How does a binder grip a helical surface where glycines, which offer no side chain, sit among negatively charged glutamates and a few hydrophobic patches? That was the problem posed by this site on the putative catalytic core domain of a MazG NTP pyrophosphohydrolase from Bacillota.

The target sequence was: MDNAFKSVVTERQRQDIKWGEQNHRPMEWMGILGEEFGELCQAVNETHFNNGPEERVKGGYANMRAEAVQVAAVAISFIEALDRRYSAGDPDET

The starting minibinder, 76 residues long, was: SSEDLTPAELKRTADHAAALAPELRVHEYVIANLKVIVATSESEKDRAMFRRMREKRIRRYKRVLAKHNELMEMLA

Co-folded model of the target and the binder:
């Protein structure tokens, strides 16, 4: 298992410890995910335009990586919340 | 002013401003989306959380907008 999947799993578990089971409406999940995507966009541009030579790449790399992990973890939480919201009332399952 | 910049510095400044333009659109979208979420939220706990999230994004948006305007002034 590569480091990316481990990082996302770790962050997903941290979210559960900190906030418990998160049950938001899909529009609210869109807002949470959108906010995190905004953080990633900013991290990418700040790395490309504001970080200097390779000795500073760690700070930019670390920030970009952290925001990407957050986007992935929030998306997984969103999927899990969707599954909880719609699994008991799906009329198409007859 | 732009009269103090080399051609390479002008290009990098222009590229930076061009990259910030779509980033600003993302921030504006998120801010607008959160406004609707706050207006339609069913609990004060959720409204307060999303309102605070929107306020944070507005502060970050203003910082990026100021940087963009600074870059545009350097190109003038």

All structures and effects here were computed, and none was confirmed by experiment. Each design was built on the best one so far, called the template, and its replacements were kept only if it ranked higher.

The predicted effect of R60Y on binding, judged against the starting template, was neutral. On the binder's second helix, Arg60 had formed a salt bridge with target Glu39, whereas tyrosine only grazed target Gln42. A new hydrogen bond from binder Arg12 to target Asn51 may have offset the loss.

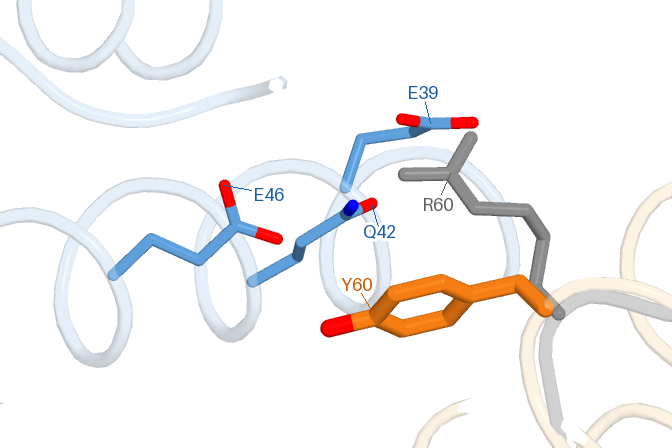
R60Y beside target Glu39, Gln42 and Glu46, with the old side chain gray, the new one orange and target residues blue. The close-ups each come from a single predicted structure, whose polar contacts are dashed; the text goes by what most predictions agree on, which may be fewer bonds.

With V30T and R57V, predicted binding moved sharply upward, and this design became the template. On the first helix, Thr30 kept valine's packing against target Gly34 and Glu35 and added a hydrogen bond to the glycine's backbone. On the second, Val57 gave up arginine's salt bridges to target Glu35 and Glu39 and simply rested against Glu35, which binder Arg60 now also bridged. Either replacement could have driven the gain.

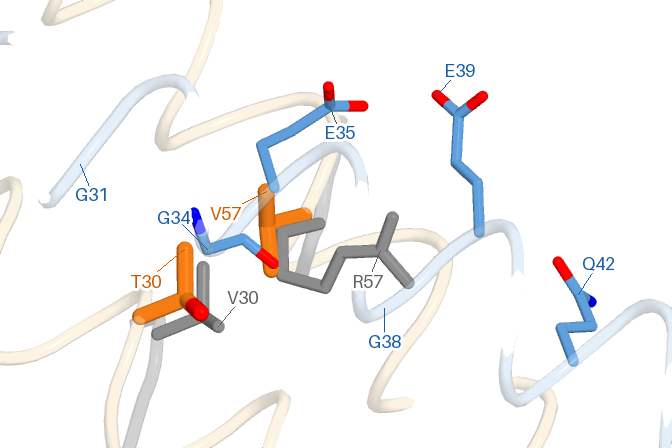
V30T and R57V with target Gly34, Glu35, Gly38 and Glu39.

The affinity of the design with H16Q, H27A and M53T was estimated to be far lower than the template's. Binder Gln16 stayed against target Phe49 and added a hydrogen bond to Asn51. However, Ala27 no longer reached target Gly38, and Thr53 lost methionine's contact with target Ile32, so the shorter side chains probably left gaps.

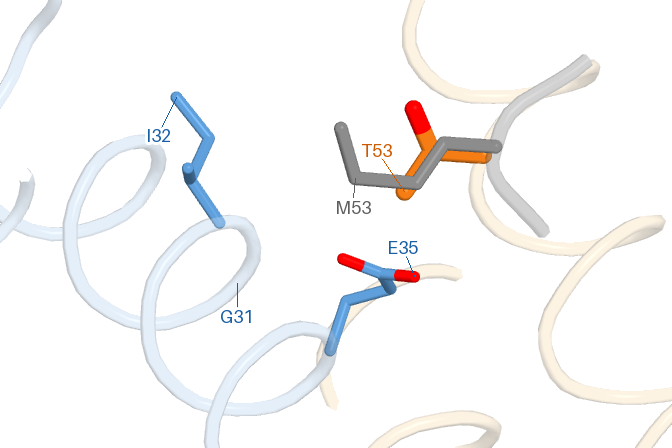
M53T with target Gly31, Ile32 and Glu35.

Together, I37R, E42K and R60H were predicted to hurt binding badly. Binder Arg37 still lay against target Met27 and Glu28 but brought a positive charge near target Arg25. His60 traded the salt bridges to target Glu35 and Glu39 for a hydrogen bond to Gln42, while binder loop position 42 had no lasting contact before or after. Repulsion and lost charge pairing were both plausible causes.

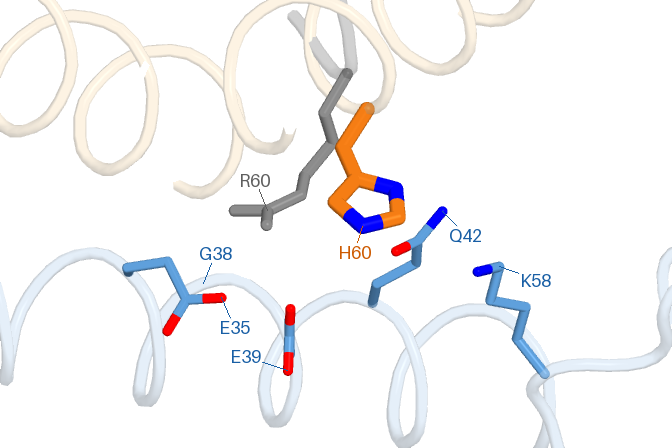
R60H with target Glu35, Glu39 and Gln42.

Expected affinity with N33I and M53H was essentially unaltered. Binder Ile33 settled against target Met30, which asparagine had only brushed. His53 hydrogen-bonded to target Glu35 but left Ile32, and binder Arg60 lost its bridge to that glutamate. Gains and losses may have cancelled.

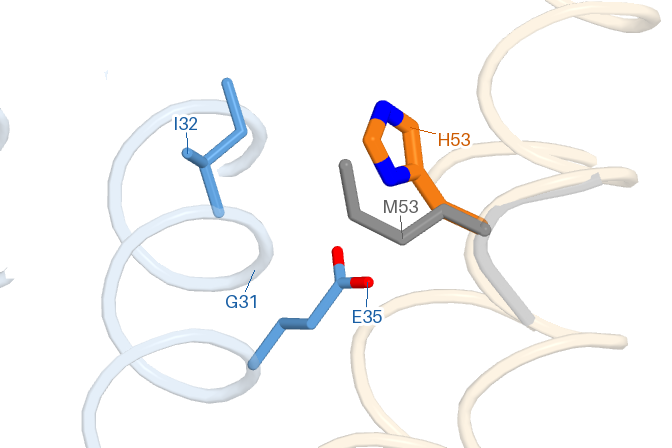
M53H with target Gly31, Ile32 and Glu35.

The binder bearing E23M and F50Y fell far short of the template in predicted binding. Glu23 had lain against target Cys41 and Gln42 and hydrogen-bonded to Asn45, while Phe50 had covered target Glu28 and Ile32. The new design could not be placed reliably on the target, so its contacts offered no explanation.

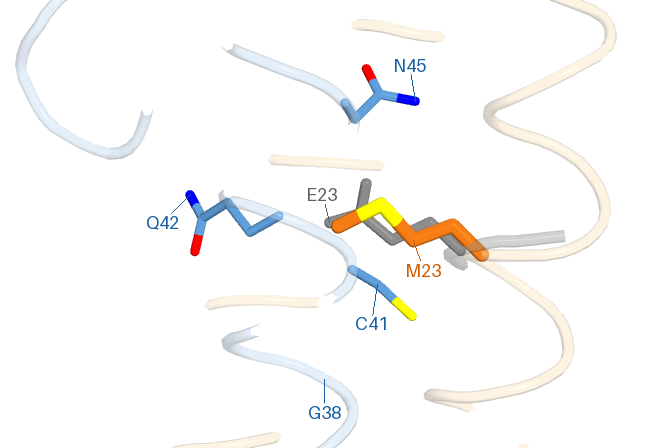
E23M with target Cys41, Gln42 and Asn45.

The effect of M53A alone was a reduction in computed binding. Methionine had spanned target Ile32 and Glu35, but alanine scarcely reached the glutamate, and binder Arg60 again lost its bridge there. This suggested that a long nonpolar side chain filled useful space.

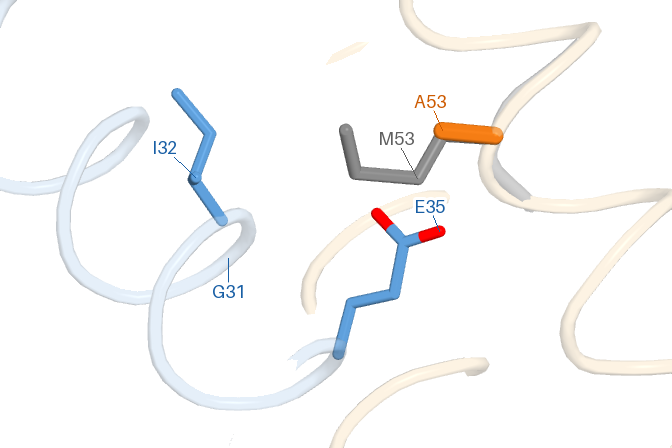
M53A with target Gly31, Ile32 and Glu35.

Y29F moved predicted binding in neither direction. Both rings merely skimmed target Met30 from the first helix, so the tyrosine hydroxyl seemed to contribute little.

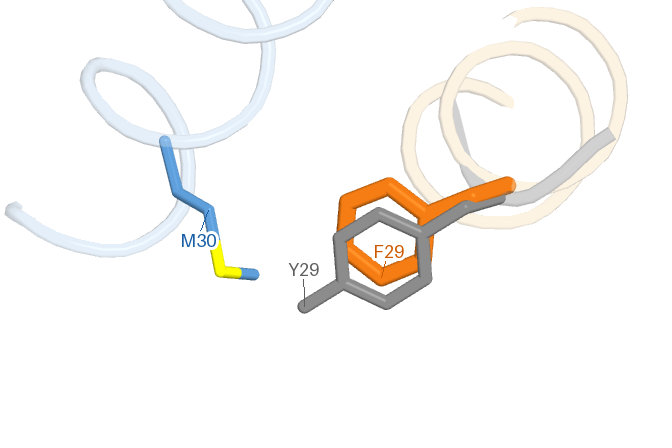
Y29F beside target Met30.

With H27Y, Y29F and N33I, affinity was estimated to be higher than the template's, and all three were carried forward. Binder Tyr27 lay over target Gly38 as histidine had, Ile33 met target Met30, and Phe29 made no persistent contact. The backbone of binder Ala19 also gained a hydrogen bond to target Asn45. A broad ring can suit the flat surface over a glycine, and isoleucine is a natural partner for methionine, but neither replacement was tested alone.

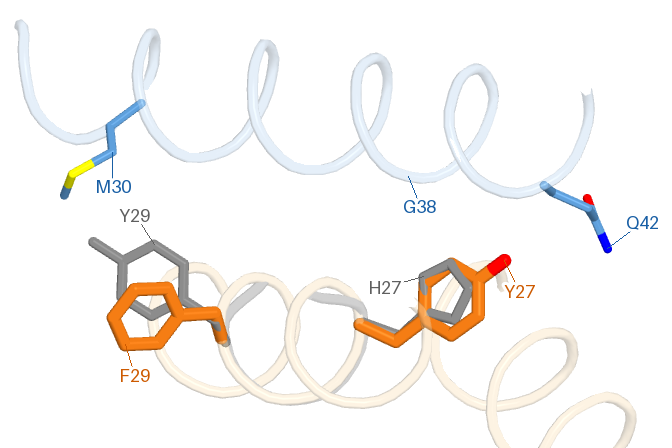
H27Y and Y29F with target Met30, Gly38 and Gln42.

The P22G replacement was predicted to help binding and joined the template. Neither residue made a stable contact with the target, and binder Leu20 eased away from target Asn45, so the contacts did not explain the gain. Removing a proline, which disrupts helical hydrogen bonding, may have let the first helix sit better.

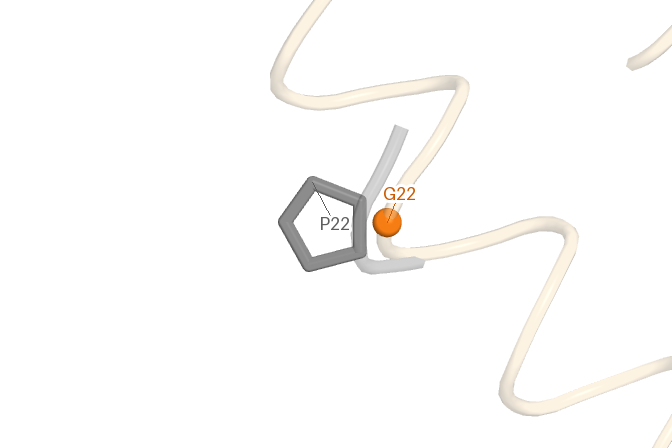
P22G, with no target residue close enough to be drawn.

Expected affinity for K56R was about unchanged, so the template kept lysine. Binder Lys56 had formed salt bridges with target Glu35 and Glu39, while arginine found no steady partner. Those bridges were apparently dispensable here.

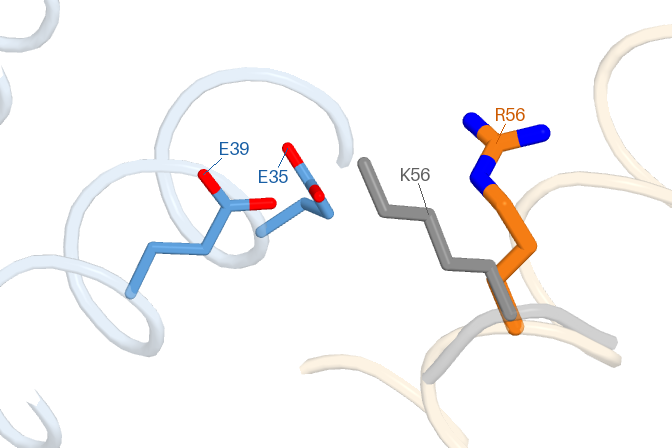
K56R with target Glu35 and Glu39.

The binder bearing L20G, T30H and F50M greatly underperformed the template in the prediction. Leu20 had only brushed target Asn45, but Thr30 had bonded to the backbone of target Gly34, and Phe50 had covered target Glu28 and Ile32. No dependable arrangement of the complex emerged, leaving the cause unresolved.

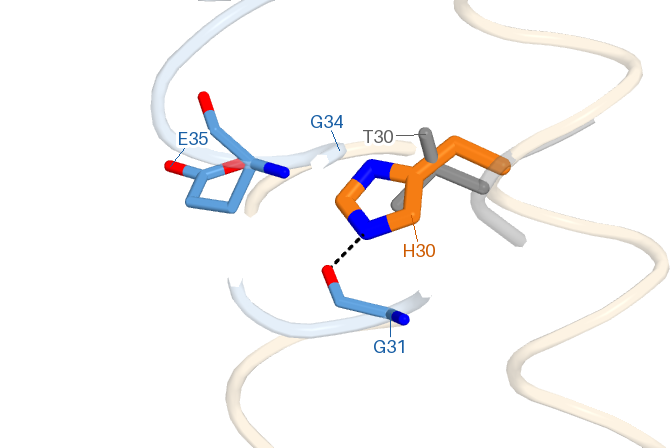
T30H with target Gly31, Gly34 and Glu35.

The effect of F50L with K56R was a large reduction in modelled binding. Binder Leu50 hardly reached target Glu28 and Ile32, where phenylalanine had fitted closely, and Arg56 only grazed target Glu35. Since K56R alone had been neutral on this template, losing the aromatic ring was the likely cause.

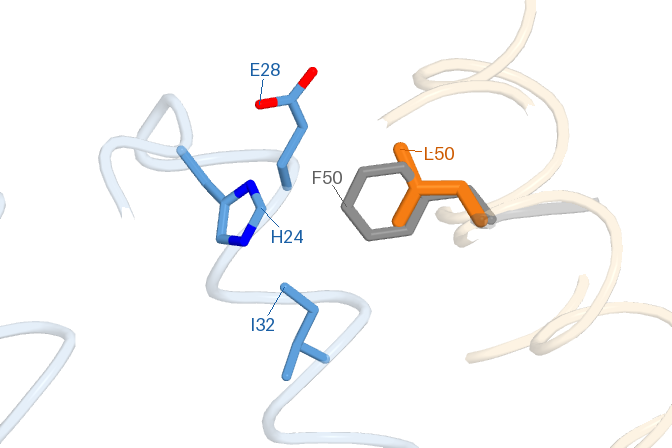
F50L with target His24, Glu28 and Ile32.

A19L sent predicted binding steeply downward. Leucine still touched target Phe49, but the hydrogen bond from the binder's backbone to target Asn45 disappeared. The larger side chain may have kept the first helix from approaching closely.

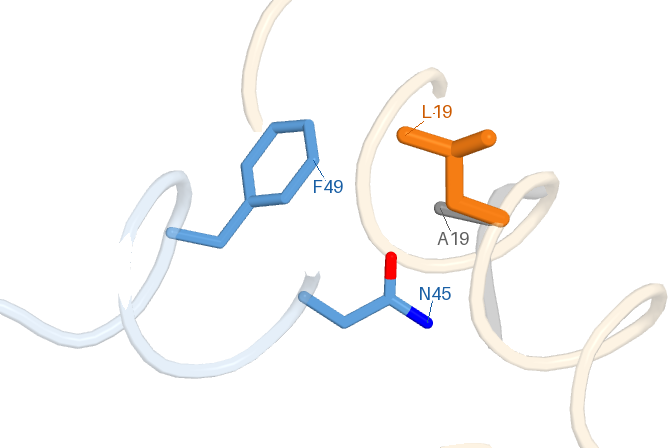
A19L with target Asn45 and Phe49.

The A19I design's affinity was estimated to be far below the template's. Isoleucine contacted both Asn45 and Phe49 of the target, yet it too lost the backbone hydrogen bond. Extra packing apparently could not replace the close fit that alanine allowed.

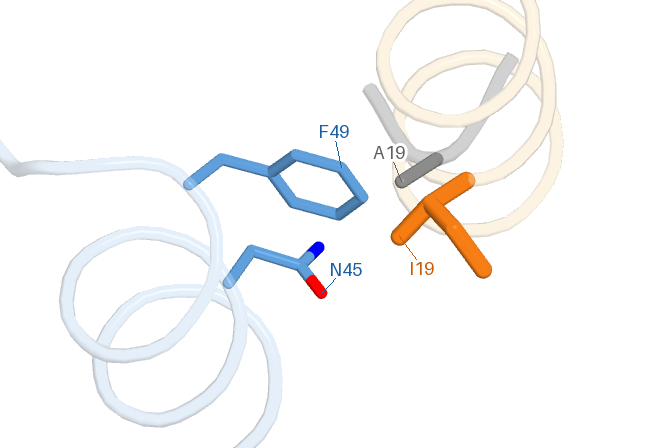
A19I with target Asn45 and Phe49.

Combining A19T, M53Q and K56R hurt computed binding severely. Binder Thr19 touched target Asn45 and Phe49 without the backbone bond. Gln53 hydrogen-bonded to target Glu35 and the Gly31 backbone but left Ile32, and Arg56 bridged only target Glu35. Binder Leu34 and Arg60 also lost their holds on target Gly31 and Glu35, respectively. The result fitted the earlier losses at binder positions 19 and 53 without separating them.

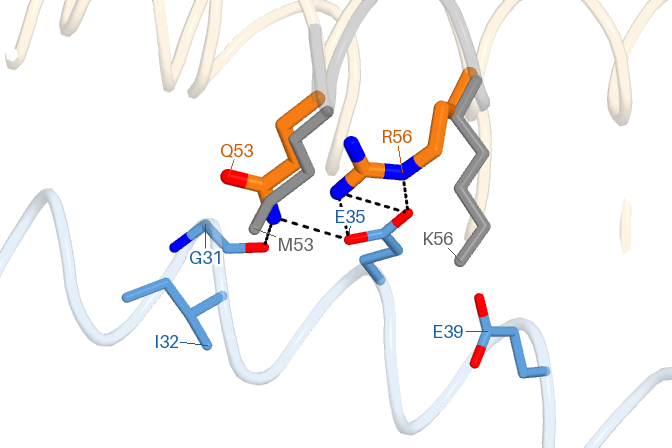
M53Q and K56R with target Gly31, Ile32, Glu35 and Glu39.

Expected affinity with H16M, Y27T and T30H was heavily compromised. Binder Met16 stayed against target Phe49, but Thr27 lost the contact with target Gly38. His30 hydrogen-bonded to the target backbone at Gly31 and Glu35 instead of Gly34, while binder Leu34 and Val57 lost their packing and Ala19 its backbone bond. Histidine may have wedged the helices apart, though the missing ring at position 27 could also have mattered.

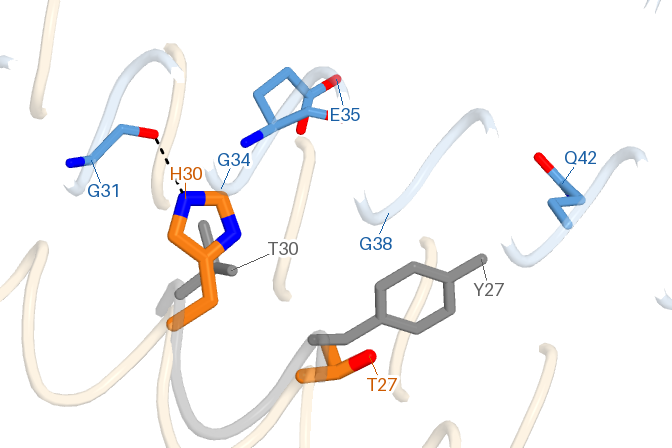
T30H and Y27T with target Gly31, Gly34, Glu35 and Gly38.

The best design overall carried P22G, H27Y, Y29F, V30T, N33I and R57V. It ranked far above the start, and its interface was predicted with confidence.

Its sequence was: SSEDLTPAELKRTADHAAALAGELRVYEFTIAILKVIVATSESEKDRAMFRRMREKVIRRYKRVLAKHNELMEMLA

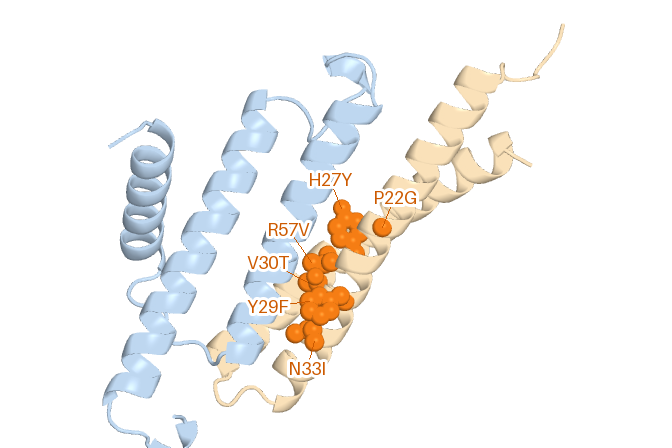
The whole final complex, with the target pale blue, the binder pale orange and side chains that differ from the start as orange spheres.

The predictions favored a first helix that lay close along the target. That meant a small alanine at binder position 19 beside target Asn45 and Phe49, a compact threonine at 30 bonding to the backbone of target Gly34, and an aromatic ring at 27 over target Gly38, although the last two were only tested alongside other replacements. Binder Glu23 held target Asn45, and nonpolar residues at 33, 36 and 37 covered the target's methionines. On the second helix, the predictions favored phenylalanine at 50 and methionine at 53 around target Ile32, with Val57 and Arg60 facing the target's glutamates.

The things to avoid were bulk at binder position 19 and probably 30, proline at 22, smaller side chains at 50 and 53, and possibly positive charge near target Arg25. Acidic as this site was, individual salt bridges often appeared expendable, and close fit seemed to matter more.